# Nanobody recognition of a DUF4430 domain

The target is a DUF4430 domain-containing protein from Gracilibacillus. Its site combines strands bearing aromatic, aliphatic and polar side chains with loops that carry several acidic residues. All structures and binding effects described here are computed, not measured.

Target sequence: MDWLKRLSVITVLLLGLAACGNPDTTNQSENSDSANEAVEEVTISLTITDQTTDTVIGDEEYTVEEGTDLLTVIEENYDQVEVTDDGFLTSIEGHQQDVDNNIYWLYQVNGEDGTVGMAEYEAREQDKISINLQSLE

Starting nanobody: DVQLVESGGGLVQPGGSLRLSCAASESGFRTFNAAWYRQGPGEQRELVAVILGENRINYADSVKGRFTISRDNAKNMVYLLMSNLRPEDTAVYYCNRPRNGPWGQGTQVTVSS

Folding the sequences together gives this model.
Amino acid sequence: MDWLKRLSVITVLLLGLAACGNPDTTNQSENSDSANEAVEEVTISLTITDQTTDTVIGDEEYTVEEGTDLLTVIEENYDQVEVTDDGFLTSIEGHQQDVDNNIYWLYQVNGEDGTVGMAEYEAREQDKISINLQSLE
Amino acid sequence: DVQLVESGGGLVQPGGSLRLSCAASESGFRTFNAAWYRQGPGEQRELVAVILGENRINYADSVKGRFTISRDNAKNMVYLLMSNLRPEDTAVYYCNRPRNGPWGQGTQVTVSS
């Protein structure tokens, strides 16, 4: 059963730069329709914790393009990231899950358990995301 | 917060089978991660089975091969099929999102000859 990938298609818009040196404002014809649209960005808070060792791995705010999934945010900002073929995080910076002891990487958004995998969750403005290596026992 | 509500418990003889059900309290809410826990008389609550996403499943050693956790996404239900039940499986069984949300009242399973 495959998901339709098109859901995360939010237009990635080029950053428009205002031309300076326009001494005469009678010349402009363009406007909201200008082809140079700014890329929409969102700011999120991301805290990554290994609760089995009480280690904070990261606690930062990130500004990312609208539509960026959570797994991409992690992979772009951390060096040692391991992920299953199904898109499940297994290790960040050497902090590896331990399935035999029911220790897993799980995440919450705004205090609520994630409802999709990290590779499918698209960051939204002002999301407060916590990613925790935690025992389920 | 969405609560998960348990049902399906009862009295069963050793060797019998029983299927527990777990439903979200809000219609349309889809659970991605779910777990079954149990608490026997005088004991601490212990994890019995977990399902993370569509197919990541794990069981406590004491129930491996006898219990099966499953999900029906169309009905937004999580199940625990218990087979070959033993007296030591007697407990109140709870479903919850792993370590998230309040505990429900649970459903009593009693295995008695």
């Amino acid at each position: 059963m495959d998901w339709l990938k098109r859901l995360s298609v939010i237009t990635v818009l080029l950053l428009g730069l205002a031309a300076c040196g326009n001494p005469d404002t009678t010349n402009q014809s363009e406007n909201s329709d200008s082809a140079n649209e700014a890329v929409e960005e969102v700011t999120i808070s991301l805290t990554i914790t290994d609760q089995t060792t009480d280690t904070v791995i990261g606690d930062e705010e990130y500004t990312v393009e609208e539509g960026t999934d959570l797994l991409t945010v992690i992979e772009e900002n951390y060096d040692q990231v391991e992920v299953t073929d199904d898109g499940f995080l297994t290790s960040i910076e050497g902090h590896q899950q331990d399935v035999d002891n029911n220790i897993y990487w799980l995440y919450q958004v705004n205090g609520e358990d994630g409802t999709v995998g990290m590779a499918e969750y698209e960051a939204r403005e002002q999301d407060k995301i916590s990613i925790n290596l935690q025992s389920l026992e | 917060d969405v609560q998960l509500v348990e049902s399906g418990g009862g009295l069963v003889q050793p060797g019998g089978s029983l299927r527990l059900s777990c439903a979200a309290s809000e219609s349309g809410f889809r659970t991605f991660n779910a777990a079954w826990y149990r608490q026997g008389p005088g004991e601490q609550r212990e994890l019995v089975a977990v399902i993370l996403g569509e197919n990541r499943i794990n069981y406590a050693d004491s129930v491996k091969g006898r219990f099966t956790i499953s999900r029906d996404n169309a009905k937004n239900m999580v199940y625990l099929l218990m087979s070959n039940l033993r007296p030591e499986d007697t407990a109140v069984y709870y479903c919850n999102r792993p370590r998230n949300g309040p505990w429900g009242q649970g459903t009593q399973v009693t295995v008695s000859s």

Residues are numbered sequentially along each chain, rather than by an antibody scheme. Every replacement is in the nanobody, and each design is compared with the baseline, the best design so far.

## 1. CDR3 positions 97, 98 and 99

Arg97→Tyr, Pro98→Tyr and Arg99→Ile are predicted to diminish binding sharply. In the baseline, Pro98 and Arg99 rest against target Leu136, and Arg99 hydrogen-bonds to the target's Glu137 backbone. No reliable pose emerges, but losing two positive charges near an acidic surface may contribute.

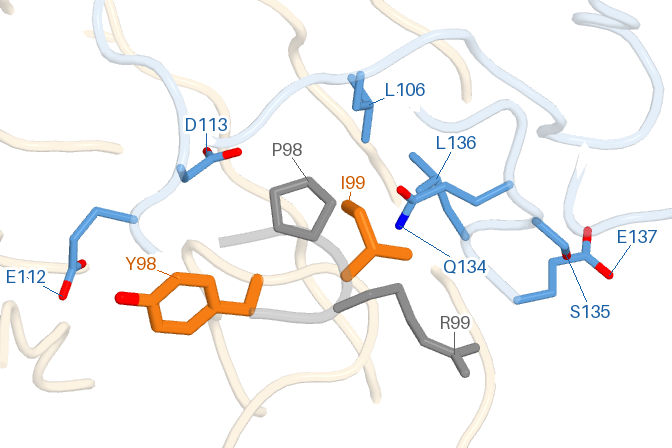
Arg99→Ile and Pro98→Tyr are overlaid on the baseline pose near target Leu136 and Glu137, with old side chains gray, new ones orange and target residues blue. The close-ups each come from a single predicted structure, whose polar contacts are dashed; the text follows the consensus of the predictions, so the two can differ.

## 2. Positions 32, 52 and 99

With Phe32→His, Leu52→Trp and Arg99→Leu, the nanobody underperforms badly in silico and has no dependable pose. Phe32 in CDR1 had covered target Thr115, Val116 and Gly117, while Leu52 in CDR2 met target Tyr104 and Leu106. Histidine's polarity or tryptophan's bulk could disturb these patches.

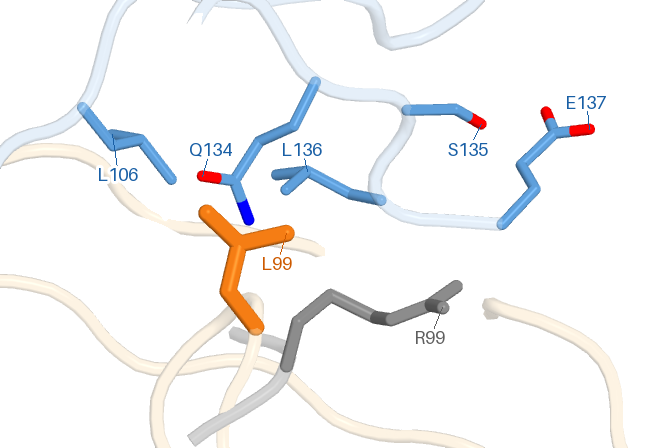
Arg99→Leu is overlaid on the baseline pose near target Leu136 and Glu137.

## 3. Positions 52, 58 and 98

Leu52→Arg, Asn58→Arg and Pro98→Glu are strongly disfavored by the calculation. Asn58 in CDR2 had hydrogen-bonded to target Asn102 and the backbone of target Val99, while the other two residues made nonpolar contacts. Long, charged side chains may suit neither role, though no trustworthy pose is available to check.

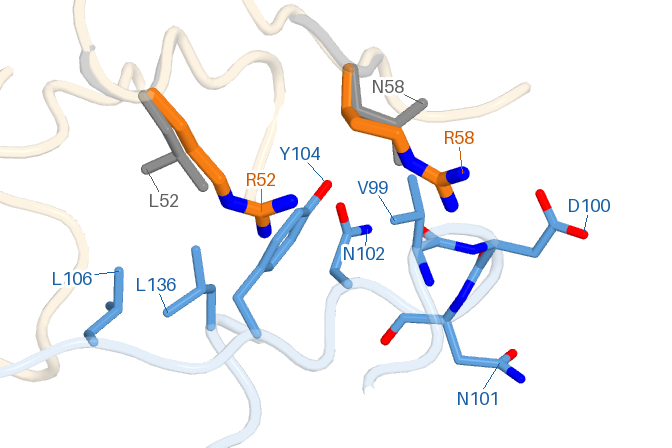
Leu52→Arg and Asn58→Arg are overlaid on the baseline pose near target Val99, Asn102 and Tyr104.

## 4. Positions 30, 32 and 50

The design with Arg30→His, Phe32→Pro and Val50→Thr is expected to be a much weaker binder, and its placement is uncertain. Arg30 and Val50 had only grazed the target, so suspicion falls on losing the Phe32 ring from the target's Thr115–Gly117 loop.

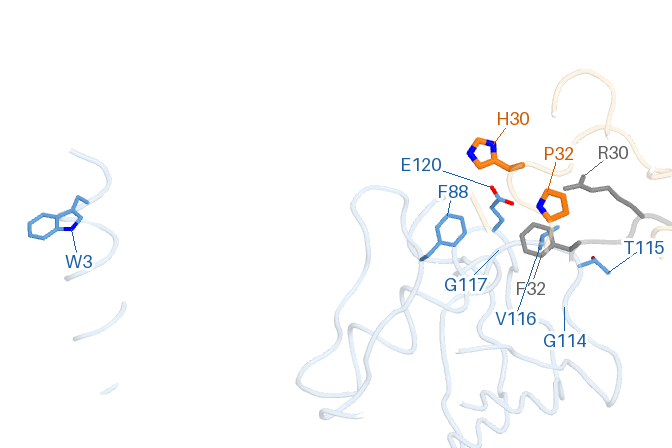
Phe32→Pro and Arg30→His appear beside target Thr115, Val116 and Gly117.

## 5. Positions 56 and 97

Arg56→Gly with Arg97→Lys underperforms by a wide margin in silico, yielding no convincing pose. Glycine removes the CDR2 side chain that lay against target Phe88. Lysine keeps the charge near target Glu112 and Asp113 but offers fewer hydrogen-bond donors. Either change could matter.

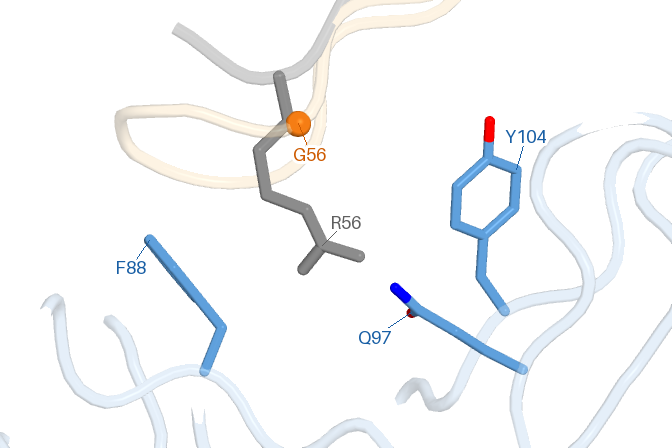
Arg56→Gly is shown near target Phe88 and Tyr104.

## 6. Positions 54, 99 and 100

Glu54→Pro, Arg99→Leu and Asn100→Arg are predicted to boost binding, and this design becomes the baseline. Pro54 meets target Phe88, where glutamate had no lasting contact. Leu99 stays against target Leu136 but gives up the hydrogen bond to Glu137.

Where Asn100 only brushed the surface, Arg100 forms a salt bridge with target Asp113 and a hydrogen bond to the Gly111 backbone. Better matching of both charge and nonpolar surface plausibly explains the gain.

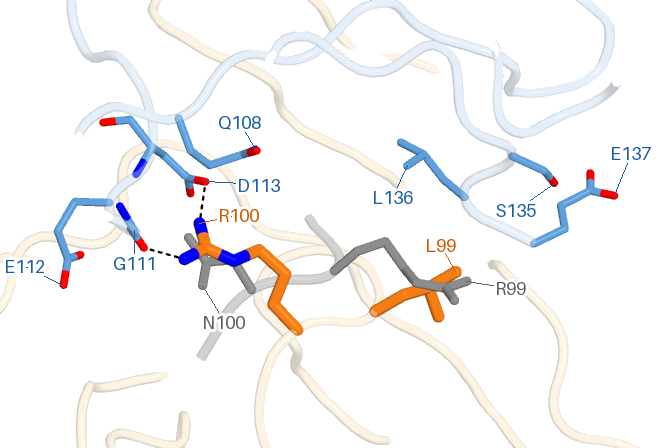
Arg99→Leu and Asn100→Arg appear with target Gly111, Asp113 and Leu136.

## 7. Positions 33, 58 and 100

The calculation heavily disfavors Asn33→Gly, Asn58→Ala and Arg100→Tyr, and finds no reliable pose. Asn33 had made only glancing contact. Alanine cannot reproduce the hydrogen bonds of Asn58, nor tyrosine the salt bridge of Arg100, but their effects cannot be separated.

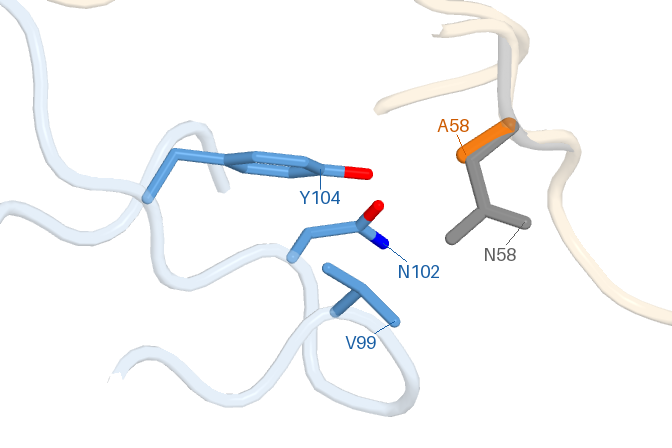
Asn58→Ala is overlaid on the baseline pose near target Val99 and Asn102.

## 8. CDR2 positions 54 and 55

Carrying Pro54→Met and Asn55→Ser, the nanobody outperforms the baseline in silico and replaces it. Local contacts do not explain this: Met54 leaves target Phe88 and only skims Thr115, while position 55 has no steady partner before or after.

The benefit may be indirect. Nanobody Thr31 now meets target Thr115, and target Asp113 gains a salt bridge from Arg97 and a hydrogen bond with the backbone of nanobody Asn33.

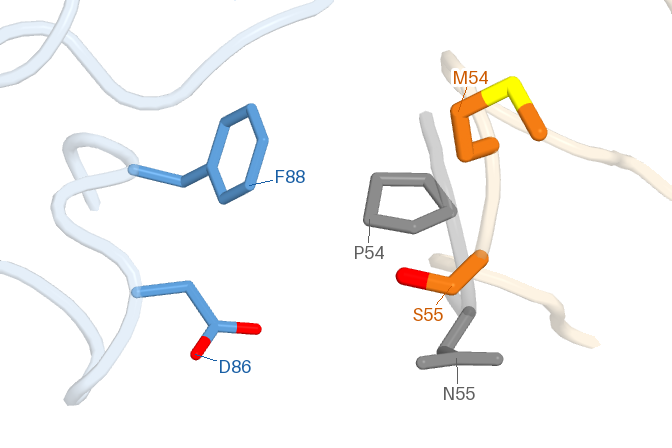
Pro54→Met and Asn55→Ser are shown with target Asp86 and Phe88.

## 9. Positions 54 and 101

Met54→Pro and Gly101→Glu give what is expected to be a weaker binder. Proline regains target Phe88, but nanobody Thr31 and Asn33 lose their contacts with target Thr115 and Asp113. Glu101, like the glycine before it, has no steady partner and may bring unwelcome negative charge toward an acidic site.

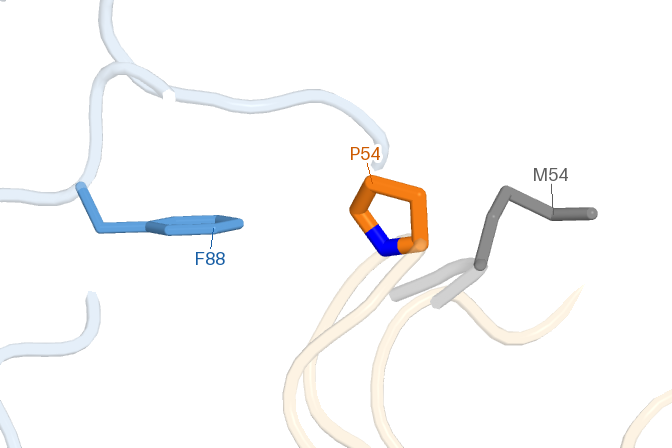
Met54→Pro is shown beside target Phe88.

## 10. Positions 31, 54 and 100

Thr31→Leu, Met54→Pro and Arg100→Tyr are favored by the calculation and form the new baseline. The pose shifts. Tyr100 gives up arginine's bonds to target Gly111 and Asp113, instead lying against Leu136 and hydrogen-bonding to its backbone, a pairing suited to a ring with a polar tip.

Neither Leu31 nor Pro54 holds a steady contact, but nanobody Arg30 and Phe32 gain packing on the target's Thr115 loop. Tyr100 also appears in design 7, which suggests that the accompanying replacements or the earlier baseline account for that loss.

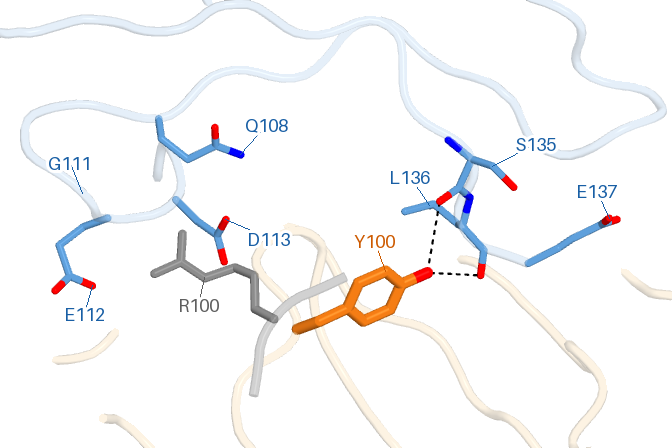
Arg100→Tyr appears with target Gly111, Asp113 and Leu136.

## 11. CDR1 positions 30 and 32

A large drop in binding is predicted for Arg30→His with Phe32→Asn. His30 loses target Thr115, and Asn32 touches only that residue, leaving Val116 and Gly117. A small amide probably cannot cover the loop as a phenyl ring does. Nanobody Leu99 and Tyr100 also lose hydrogen bonds.

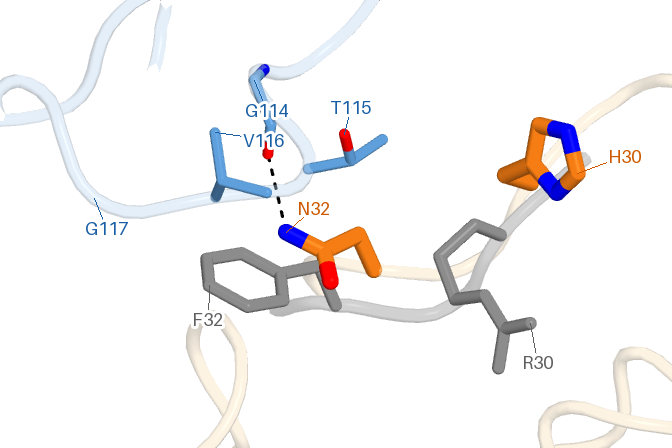
Phe32→Asn and Arg30→His are shown beside target Thr115, Val116 and Gly117.

## 12. Positions 29, 99 and 100

Phe29→Val, Leu99→Gly and Tyr100→Arg underperform in silico. Position 29 loses only a marginal contact. Arg100 trades target Leu136 for salt bridges with Glu112 and Asp113, but Gly99 loses leucine's packing on target Gln108, Glu112 and Asp113 and its backbone hydrogen bond. Charge pairing apparently does not make up for the lost fit.

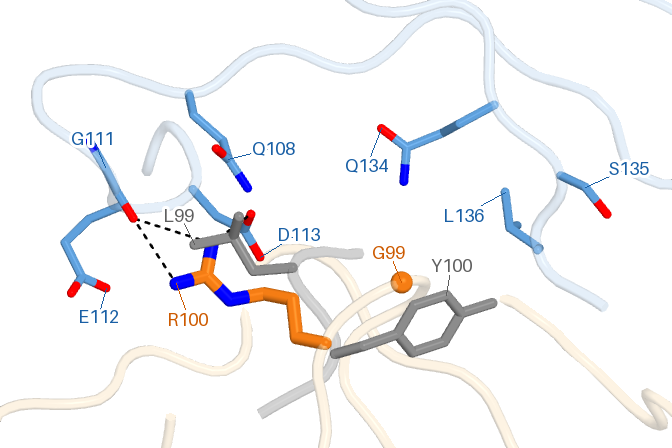
Tyr100→Arg and Leu99→Gly appear with target Gln108, Glu112, Asp113 and Leu136.

## 13. Positions 32 and 52

Phe32→Pro and Leu52→Val are expected to make a far weaker binder, with no credible pose. Both shrink a nonpolar side chain, so the nanobody may fall short of both the target's Thr115–Gly117 loop and its Tyr104 and Leu106 patch.

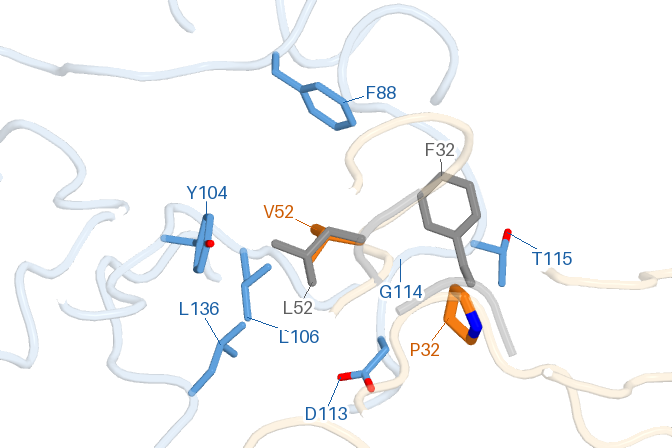
Phe32→Pro and Leu52→Val are shown near target Tyr104, Leu106 and Thr115.

## 14. Positions 29, 30 and 58

Phe29→Trp, Arg30→Tyr and Asn58→Ser are markedly disfavored by the calculation. Neither new ring finds a steady partner, and position 30 loses target Thr115. Ser58 hydrogen-bonds to target Tyr104 instead of Val99 and Asn102, probably a poor substitute for the two-sided amide. Backbone hydrogen bonds from nanobody Pro98 and Leu99 disappear too.

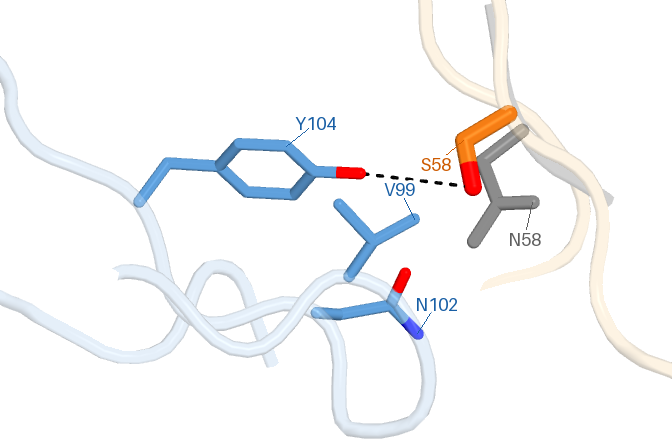
Asn58→Ser appears with target Val99, Asn102 and Tyr104.

## 15. Positions 32, 56 and 99

Phe32→Thr, Arg56→Tyr and Leu99→Gly are predicted to diminish binding. In a shifted pose, Tyr56 keeps target Phe88 and adds packing and a hydrogen bond with Tyr104. However, Thr32 reaches only target Thr115, and Gly99 merely brushes target Gln134. These losses may mask a useful tyrosine.

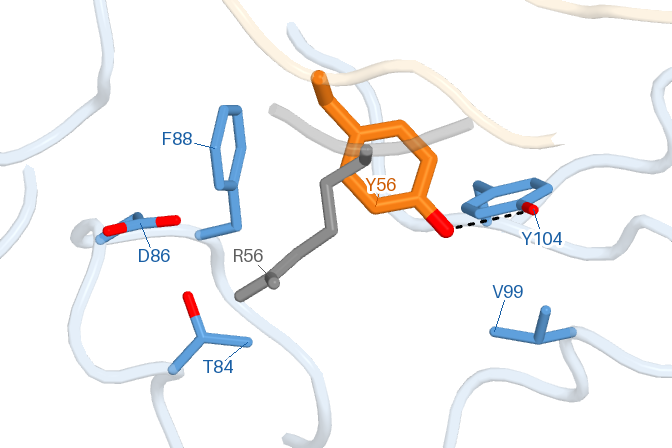
Arg56→Tyr is shown with target Phe88 and Tyr104.

## What the target asks of a binder

Design 10 is the best overall, with a confidently modelled interface and much stronger predicted binding than the start. Its net replacements are Thr31→Leu, Glu54→Pro, Asn55→Ser, Arg99→Leu and Asn100→Tyr.

Final nanobody: DVQLVESGGGLVQPGGSLRLSCAASESGFRLFNAAWYRQGPGEQRELVAVILGPSRINYADSVKGRFTISRDNAKNMVYLLMSNLRPEDTAVYYCNRPLYGPWGQGTQVTVSS

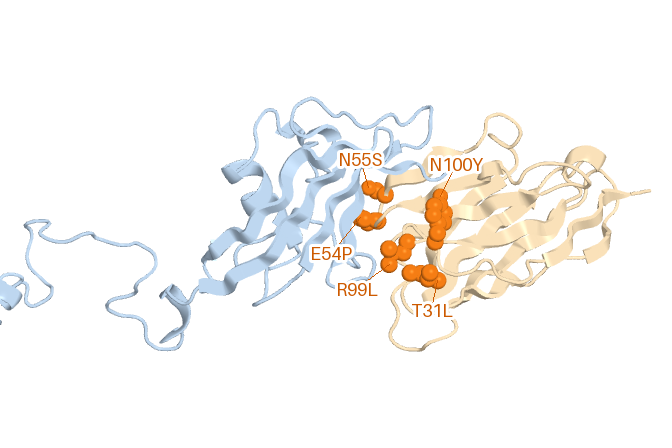
The final complex shows the target in pale blue, the nanobody in pale orange and side chains that differ from the start as orange spheres.

No replacement is tested alone, so individual preferences remain inferences. The predictions favor a large nonpolar ring at nanobody position 32 over the target's Thr115–Gly117 loop, with Arg30 alongside. In CDR2 they favor a medium aliphatic side chain, Leu52, against target Tyr104 and Leu106, a substantial one at 56 against Phe88, and the Asn58 amide between target Val99 and Asn102.

In CDR3, the preferred arrangement pairs Arg97 with target Asp113, sets Pro98 against Leu106, and lays Leu99 across Gln108, Glu112 and Asp113. Target Leu136 is met by nanobody Tyr100, Tyr37 and Val50, while framework Leu47 rests on target Asn102 and Glu137.

The predictions argue against smaller or more polar residues at nanobody position 32, resizing Leu52, replacing the amide at 58, and glycine at 56 or 99. Added acidic residues in CDR3 also appear only in disfavored designs.